Student: The target is a WYL domain-containing protein from Lachnospiraceae: MRTLSIAEQRNSKLHSVAEARKKWEQAKYTQKIIRVKLLCKSSIKAKCEEYLNGEIVEEYEGGEFLYEMNVPENEHFWYGTILAFADQAIVIEPPDLVERICLNCNQTLKQYEEV

The starting design is a 94-residue minibinder: GLARLTRQVEDLAVEIFAELDELRGDHDEADRYARESIEHFKDLIEEVKEKHDPDDPRTKAIVKLIRDGIRMAFEFLFELAQEARAERLRRARQ

Folding the sequences together gives this model.
């Protein structure tokens, strides 16, 4: 394969940037956004601020807090973060997400019971 | 001002994700660059909060935009990890 000329390298870069801008725009405008509300123990406050893109909306005595975020429904990282919180966070809303988490946990437990 | 900063943040995000797309064939380099990009975005949030009124809705909007970039970089890392796992599983079956 021949080495690309400076003009060809620049033209290739412009196409890559145009495609990346399209992805950035799509992520902002085409995905279904859901509002997720978590009841969290104080132990995960710093982790919520580091790994999630939401806000603390209420704090209670004892250090528990409500955390709210608006996220693309089918993105994986925020969902995996919630699962990693284990019993330190409870999804309050939406009901469909509560059901998804319960199903996931039940299926996971079944895997270990069958081993 | 803040409008220009918003444009600069968007241009930076686009450049980072363009580079990640080019690096996708090299999972180790893509992973390193995504993590470095996340740290760069975190530093930018701190700089914005130092130089602008944190209670100004425009400042909050820019911080939110940067956090969206971080969220997308984490999703890229998740996808990259899943691709690596899928490849290992395919090789183990042969």
């Amino acid at each position: 394969m021949r080495t690309l000329s400076i003009a060809e390298q620049r033209n290739s870069k412009l196409h890559s940037v145009a495609e990346a801008r399209k992805k950035w725009e799509q992520a902002k405008y085409t995905q279904k956004i859901i509002r997720v509300k978590l009841l969290c123990k104080s132990s995960i406050k710093a982790k919520c601020e580091e790994y999630l893109n939401g806000e603390i909306v209420e704090e209670y005595e004892g250090g528990e807090f409500l955390y709210e975020m608006n996220v693309p429904e089918n993105e994986h990282f925020w969902y995996g973060t919630i699962l990693a919180f284990a019993d330190q966070a409870i999804v309050i809303e939406p009901p469909d997400l509560v059901e998804r988490i319960c199903l996931n946990c039940n299926q996971t437990l079944k895997q270990y019971e069958e081993v | 001002g803040l409008a220009r900063l918003t444009r600069q943040v968007e241009d930076l995000a686009v450049e980072i994700f363009a580079e990640l797309d080019e690096l996708r064939g090299d999972h180790d380099e893509a992973d390193r660059y995504a993590r470095e990009s996340i740290e760069h975005f975190k530093d930018l949030i701190e700089e914005v909060k130092e130089k602008h009124d944190p209670d100004d809705p425009r400042t909050k909007a820019i911080v939110k935009l940067i956090r969206d970039g971080i969220r997308m970089a984490f999703e890229f890392l998740f996808e990259l990890a899943q691709e690596a796992r899928a490849e290992r599983l395919r090789r183990a079956r042969q």

Where do they meet?

Tutor: Binder helix 1 lies along the target helix running through Lys13 to Lys28. Binder helix 3 also touches that helix, and reaches target Tyr51, Asn53 and the stretch from Pro72 to Phe77. Nothing is measured in a lab: structures and outcomes alike are computed. Each step is compared with the parent, the best design so far.

Student: What would you expect F78Y to do to binding?

Tutor: Probably weaken it. Binder Phe78, on helix 3, rests against target His76, and with tyrosine no reliable complex is predicted. The added hydroxyl may suit that contact poorly.

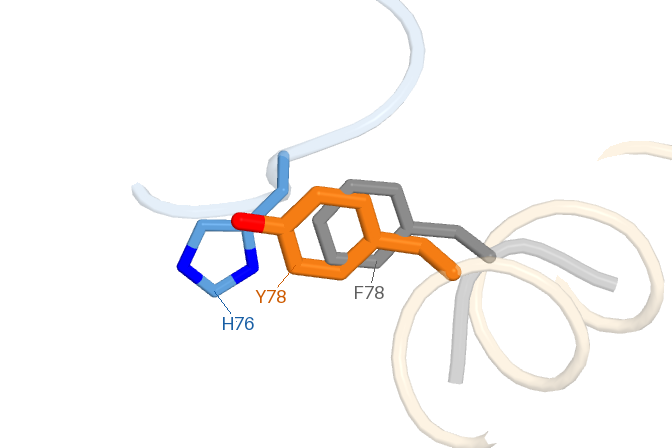
F78Y beside target His76, with the old side chain gray, the new one orange and target residues blue. The close-ups each come from a single predicted structure, whose polar contacts are dashed; the description keeps to bonds found in a majority of the models.

Student: Does E10H make the binder stick better?

Tutor: No, predicted binding is worse. Binder Glu10, on helix 1, forms a salt bridge with target Lys28, and the variant has no dependable placement. Histidine lacks the negative charge, which plausibly matters beside a lysine.

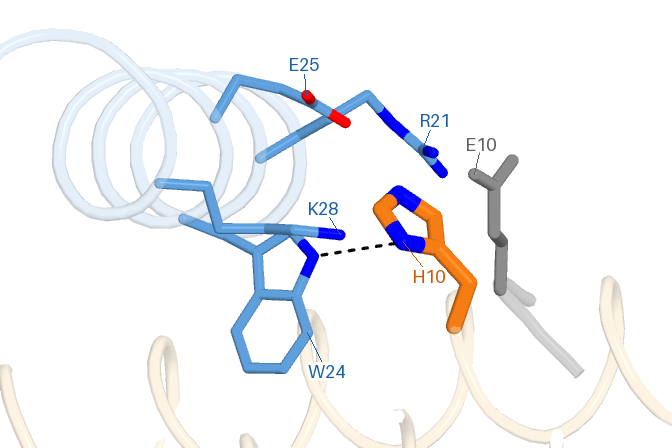
E10H with target Arg21, Trp24, Glu25 and Lys28.

Student: What follows from F17S/L65V/R71Y?

Tutor: Decline, as predicted. Binder Phe17 and Leu65 lean on target Trp24, while binder Arg71 touches target Asn53 and Pro72 and pairs with target Glu75. The variant's position is uncertain. Less cover for the tryptophan or the missing charge could each be responsible.

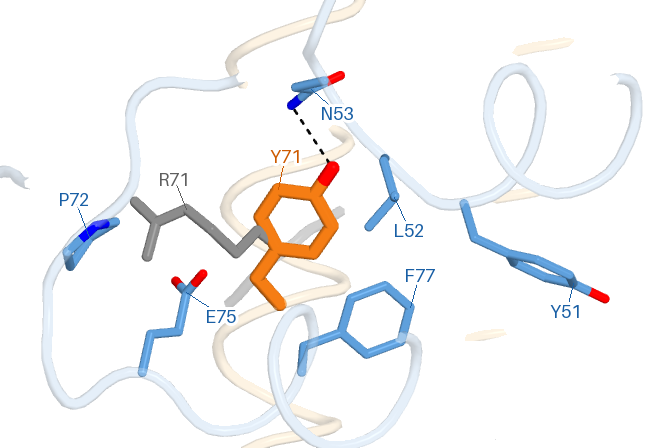
R71Y with target Tyr51, Asn53, Pro72, Glu75 and Phe77.

Student: Is A18Q/D21N/L65F beneficial, detrimental or neutral?

Tutor: Detrimental, in the prediction. Binder Ala18 sits against target Val17, binder Asp21 pairs with target Lys23, and binder Leu65 meets target Trp24. No convincing complex emerges. Two side chains grow and a charge disappears, so the cause stays open.

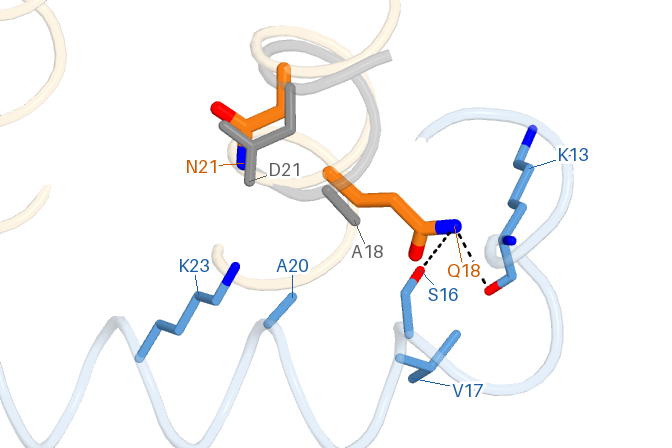
A18Q and D21N with target Ser16, Val17, Ala20 and Lys23.

Student: Should I prioritize V14Q?

Tutor: No, predicted binding falls. Binder Val14 nestles among target Ala20, Arg21 and Trp24, and with glutamine the docking becomes unreliable. A longer, polar side chain probably fits badly in that snug spot.

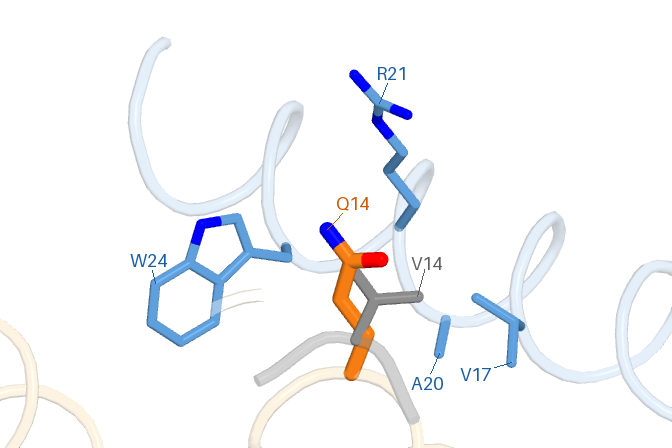
V14Q with target Val17, Ala20, Arg21 and Trp24.

Student: What do you expect from F17L/D68Q?

Tutor: Probably stronger binding, so this becomes the parent. Binder Leu17 keeps the contact phenylalanine had with target Trp24. On helix 3, Asp68 had no lasting partner, whereas Gln68 hydrogen-bonds to the backbone of target Trp24 and lies against that residue and Ala27. Binder Glu10 also gains a hydrogen bond to the tryptophan. Glutamine's reach and amide look useful, though the swaps are not separated.

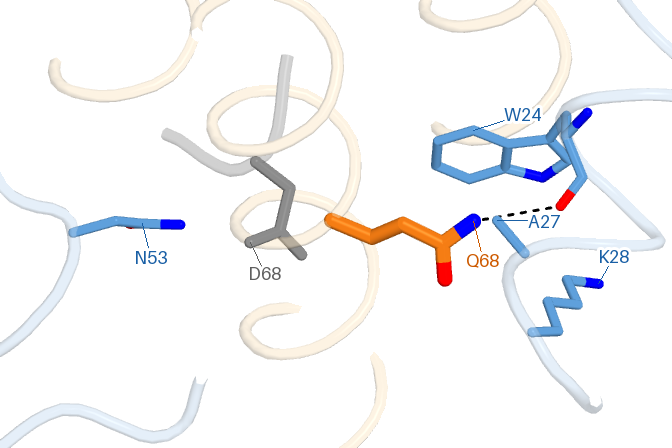
D68Q with target Trp24, Ala27, Lys28 and Asn53.

Student: Does F74Q tighten the hold?

Tutor: Yes, predicted binding improves, and the swap is kept. Binder Phe74 lay against target Tyr51 and Phe77. Glutamine still touches Phe77 and adds hydrogen bonds to the target's Tyr51 backbone and Asn53. These apparently outweigh the contacts that binder Arg67 and Ile70 lose with target Asn53, and binder Lys42 with target Glu49.

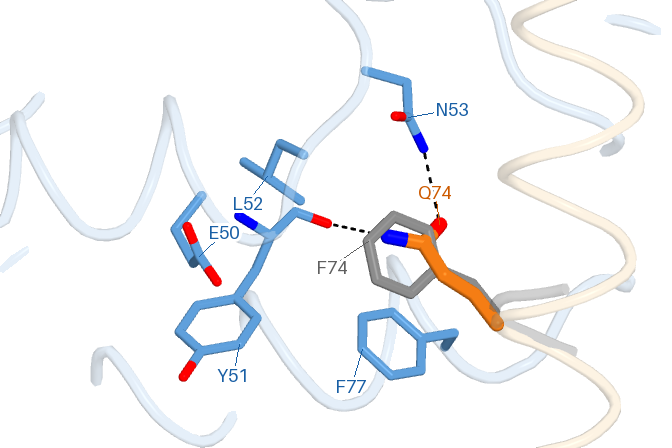
F74Q with target Tyr51, Asn53 and Phe77.

Student: A verdict on R67L/Q68G?

Tutor: Decline, and the predicted drop is large. Binder Arg67 had a salt bridge with target Glu55, while leucine finds no regular partner. Binder Gly68 only grazes target Trp24, losing the backbone hydrogen bond. Either loss could matter, and glycine may also loosen the helix.

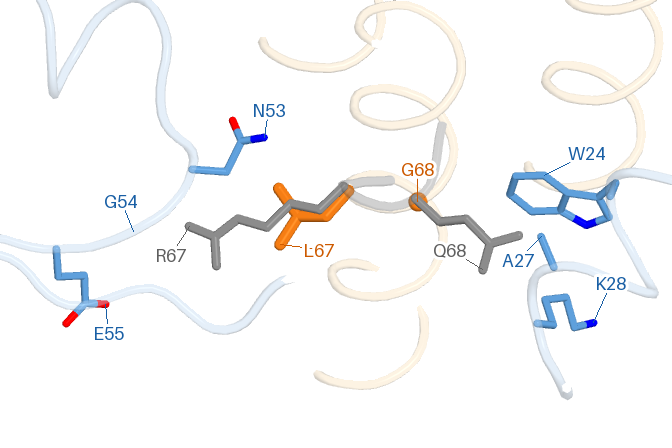
R67L and Q68G with target Trp24, Ala27, Asn53 and Glu55.

Student: Which label fits L17M/E75K/F78T?

Tutor: Strongly detrimental, by prediction. Binder Leu17 touches target Trp24, and binder Phe78 touches target His76. Binder Glu75, although close to the target's own Glu75, hydrogen-bonds to target His76 and the backbones of His76 and Phe77. The variant has no trustworthy placement. Lysine would relieve the charge repulsion but cannot accept hydrogen bonds, which is one possible cause.

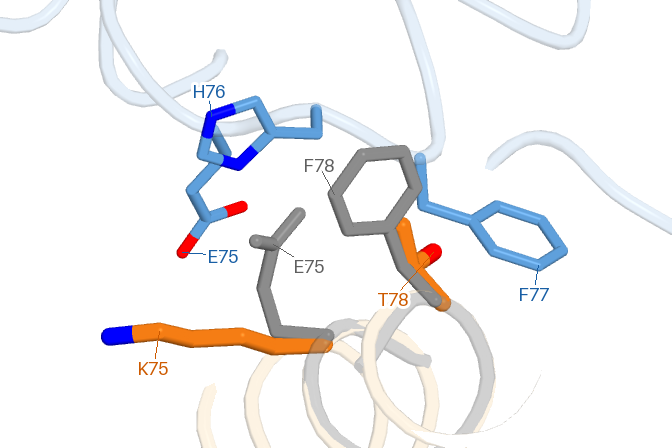
E75K and F78T laid onto the parent's pose, with target Glu75, His76 and Phe77.

Student: Is D21M/E22R/R85Y worth prioritizing?

Tutor: Yes, predicted binding rises, making this the parent. Binder Asp21 and Glu22 had only been brushing the target. Now Met21 lies across target Glu19, Ala20 and Lys23, while Arg22 rests on target Lys13 and hydrogen-bonds to Ser16. Binder position 85 makes no persistent contact before or after. The longer side chains on helix 1 probably extend the interface, though none is tested alone.

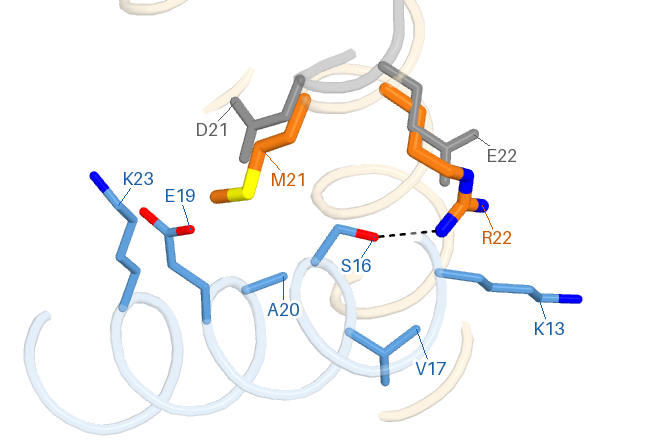
D21M and E22R with target Lys13, Ser16, Glu19, Ala20 and Lys23.

Student: What should E10D/L17F/M72Q do?

Tutor: Probably nothing much, so the parent stays. Binder Asp10 keeps the salt bridge to target Lys28 and the hydrogen bond to Trp24. Binder Phe17 meets that tryptophan as leucine did. Binder Gln72 touches it too, but gives up methionine's contacts with target Lys23 and Ala27. New binder contacts with target Asn53 may compensate.

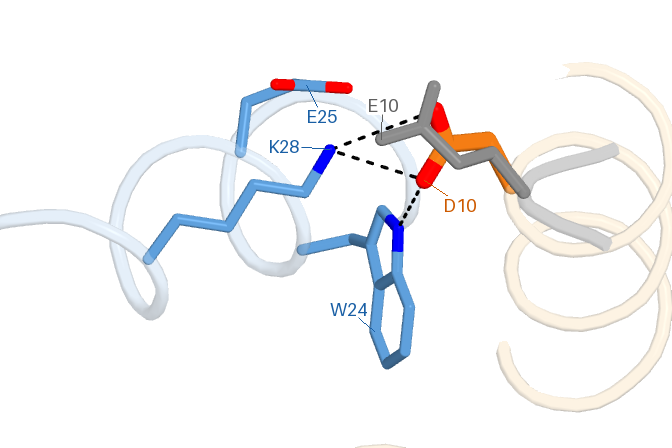
E10D with target Trp24, Glu25 and Lys28.

Student: Does A13K/R67K help it stick?

Tutor: No, predicted binding is far worse. Binder Ala13 sits against target Trp24, binder Arg67 pairs with target Glu55, and the variant yields no credible complex. Lysine may crowd the tryptophan at 13, or substitute poorly for arginine at 67.

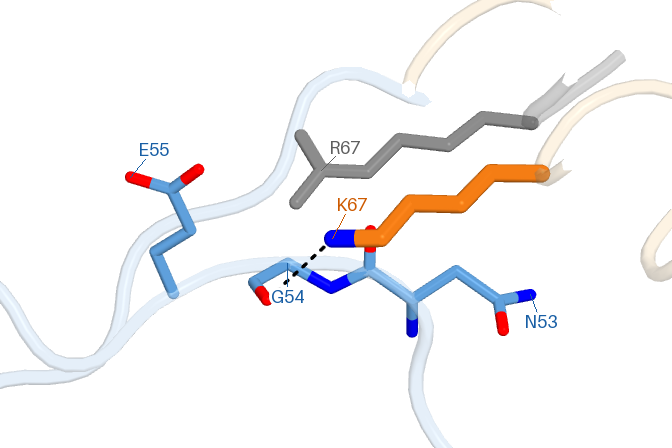
R67K with target Asn53, Gly54 and Glu55.

Student: How would you sum up A18Q/R67K/G69P?

Tutor: A steep predicted decline. Binder Gln18 touches target Ser16 and Val17 as alanine did, binder Lys67 retains the bridge to target Glu55, and binder Pro69 meets target Trp24 more fully than glycine. Binder Glu10 loses its hydrogen bond to that tryptophan, but the contacts hardly explain such a drop. Proline may distort helix 3.

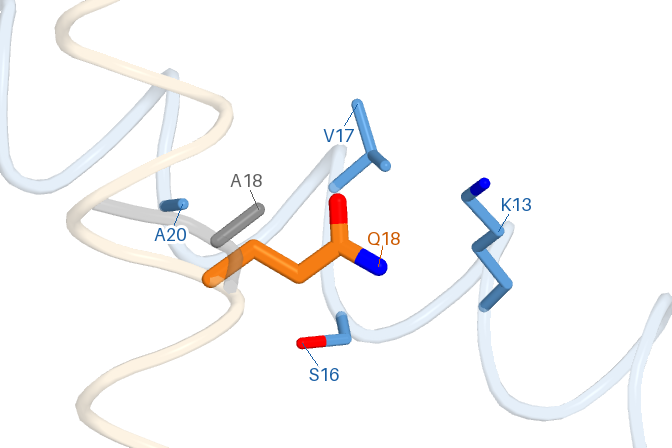
A18Q with target Lys13, Ser16, Val17 and Ala20.

Student: And the label for F78D?

Tutor: Detrimental, by a wide predicted margin. Binder Phe78 rests on target His76, and aspartate leaves no reliable arrangement. Since tyrosine also fared worse, this spot seems to prefer a wholly nonpolar ring.

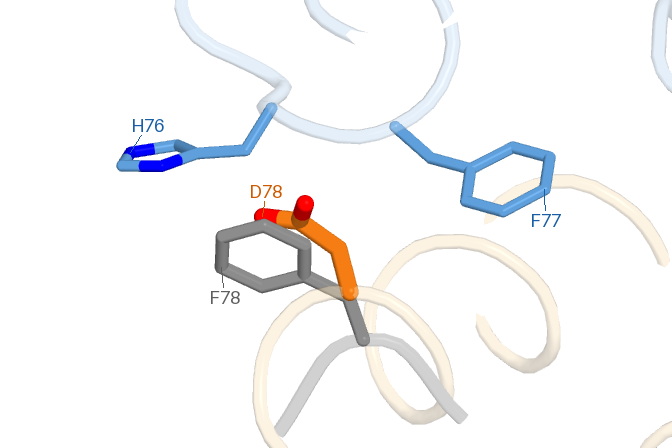
F78D with target His76 and Phe77.

Student: Should E10D/A13N/Q68N be a priority?

Tutor: No, predicted binding falls. Binder Asp10 keeps the bridge to target Lys28 and adds one to Arg21, and binder Asn13 touches target Trp24 as alanine did. Binder Asn68, however, scarcely reaches the tryptophan and loses the backbone hydrogen bond. The shorter amide is a plausible cause, though not an isolated one.

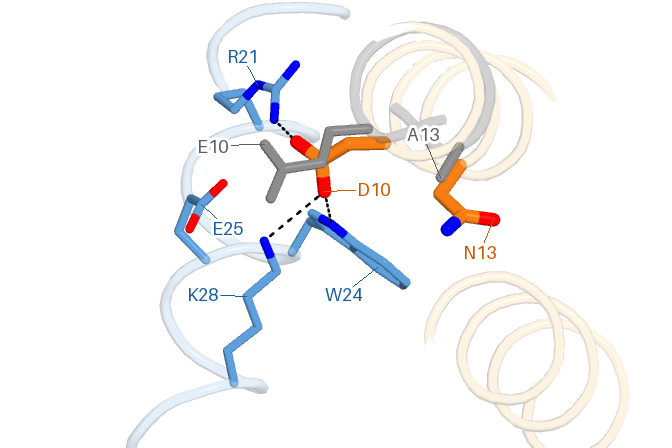
E10D and A13N with target Arg21, Trp24, Glu25 and Lys28.

Student: What effect do you expect from Q68W/G69M?

Tutor: Probably much weaker binding. Binder Gln68 fits against target Trp24, Ala27 and Lys28, with binder Gly69 just skimming Trp24. The variant cannot be placed with confidence, perhaps because two bulky side chains overfill that space.

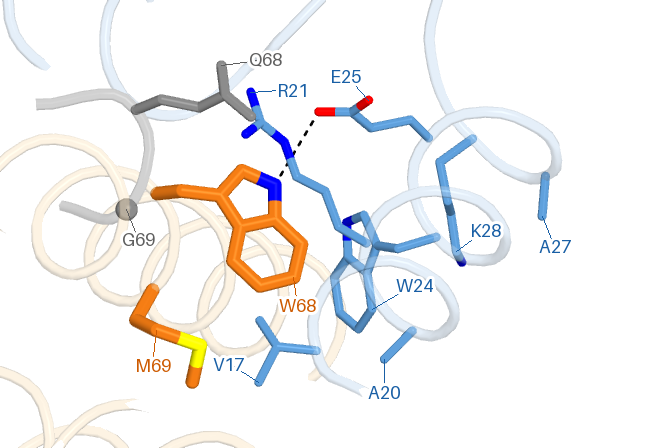
Q68W and G69M with target Trp24, Ala27 and Lys28.

Student: Does K42R/Q68E bind better?

Tutor: No, it is predicted to bind worse. On binder helix 2, Arg42 keeps lysine's hydrogen bond to the backbone of target Glu50. Binder Glu68 makes only glancing contact with target Trp24 and Lys28, and binder Glu10 loses its hold on Trp24. Glutamate has glutamine's length but cannot donate a hydrogen bond to a backbone carbonyl, which may explain the result.

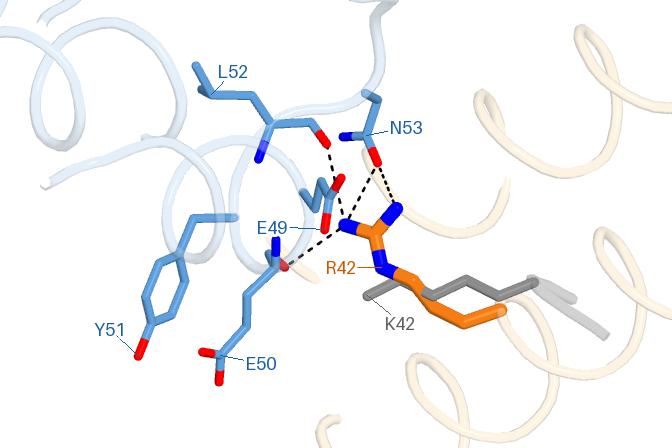
K42R with target Glu49, Glu50, Tyr51 and Asn53.

Student: Which design comes out best?

Tutor: The one carrying F17L/D21M/E22R/D68Q/F74Q/R85Y. It is predicted to bind far better than the start, with a confidently modelled interface.

Its sequence is: GLARLTRQVEDLAVEILAELMRLRGDHDEADRYARESIEHFKDLIEEVKEKHDPDDPRTKAIVKLIRQGIRMAQEFLFELAQEAYAERLRRARQ

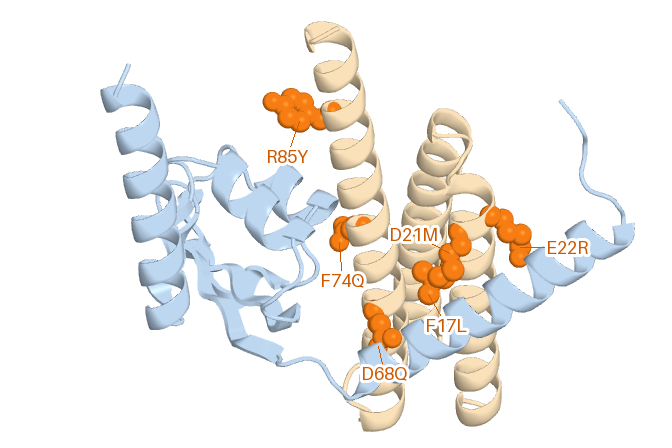
The final complex, with the target pale blue, the binder pale orange and the side chains that differ from the start as orange spheres.

Student: So what does this target want from a binder?

Tutor: The predictions favor surrounding target Trp24 with binder Ala13, Val14, leucine or phenylalanine at 17, and Gln68, whose amide reaches the backbone. Along helix 1, they favor an acid at 10 for target Lys28, and long side chains such as Met21 and Arg22 toward target Lys13 through Lys23.

On helix 3, the best design pairs Arg67 and Arg71 with target Glu55 and Glu75. Binder Gln74 hydrogen-bonds to target Tyr51 and Asn53, while binder Glu75 and Phe78 hold target His76.

The clearest things to avoid in the binder are histidine at 10, glutamine at 14, and tyrosine or aspartate at 78. Replacing Arg67 or Gln68, enlarging Ala13 or Gly69, and reversing the charge at 75 also look unfavorable, though that evidence comes only from combined swaps.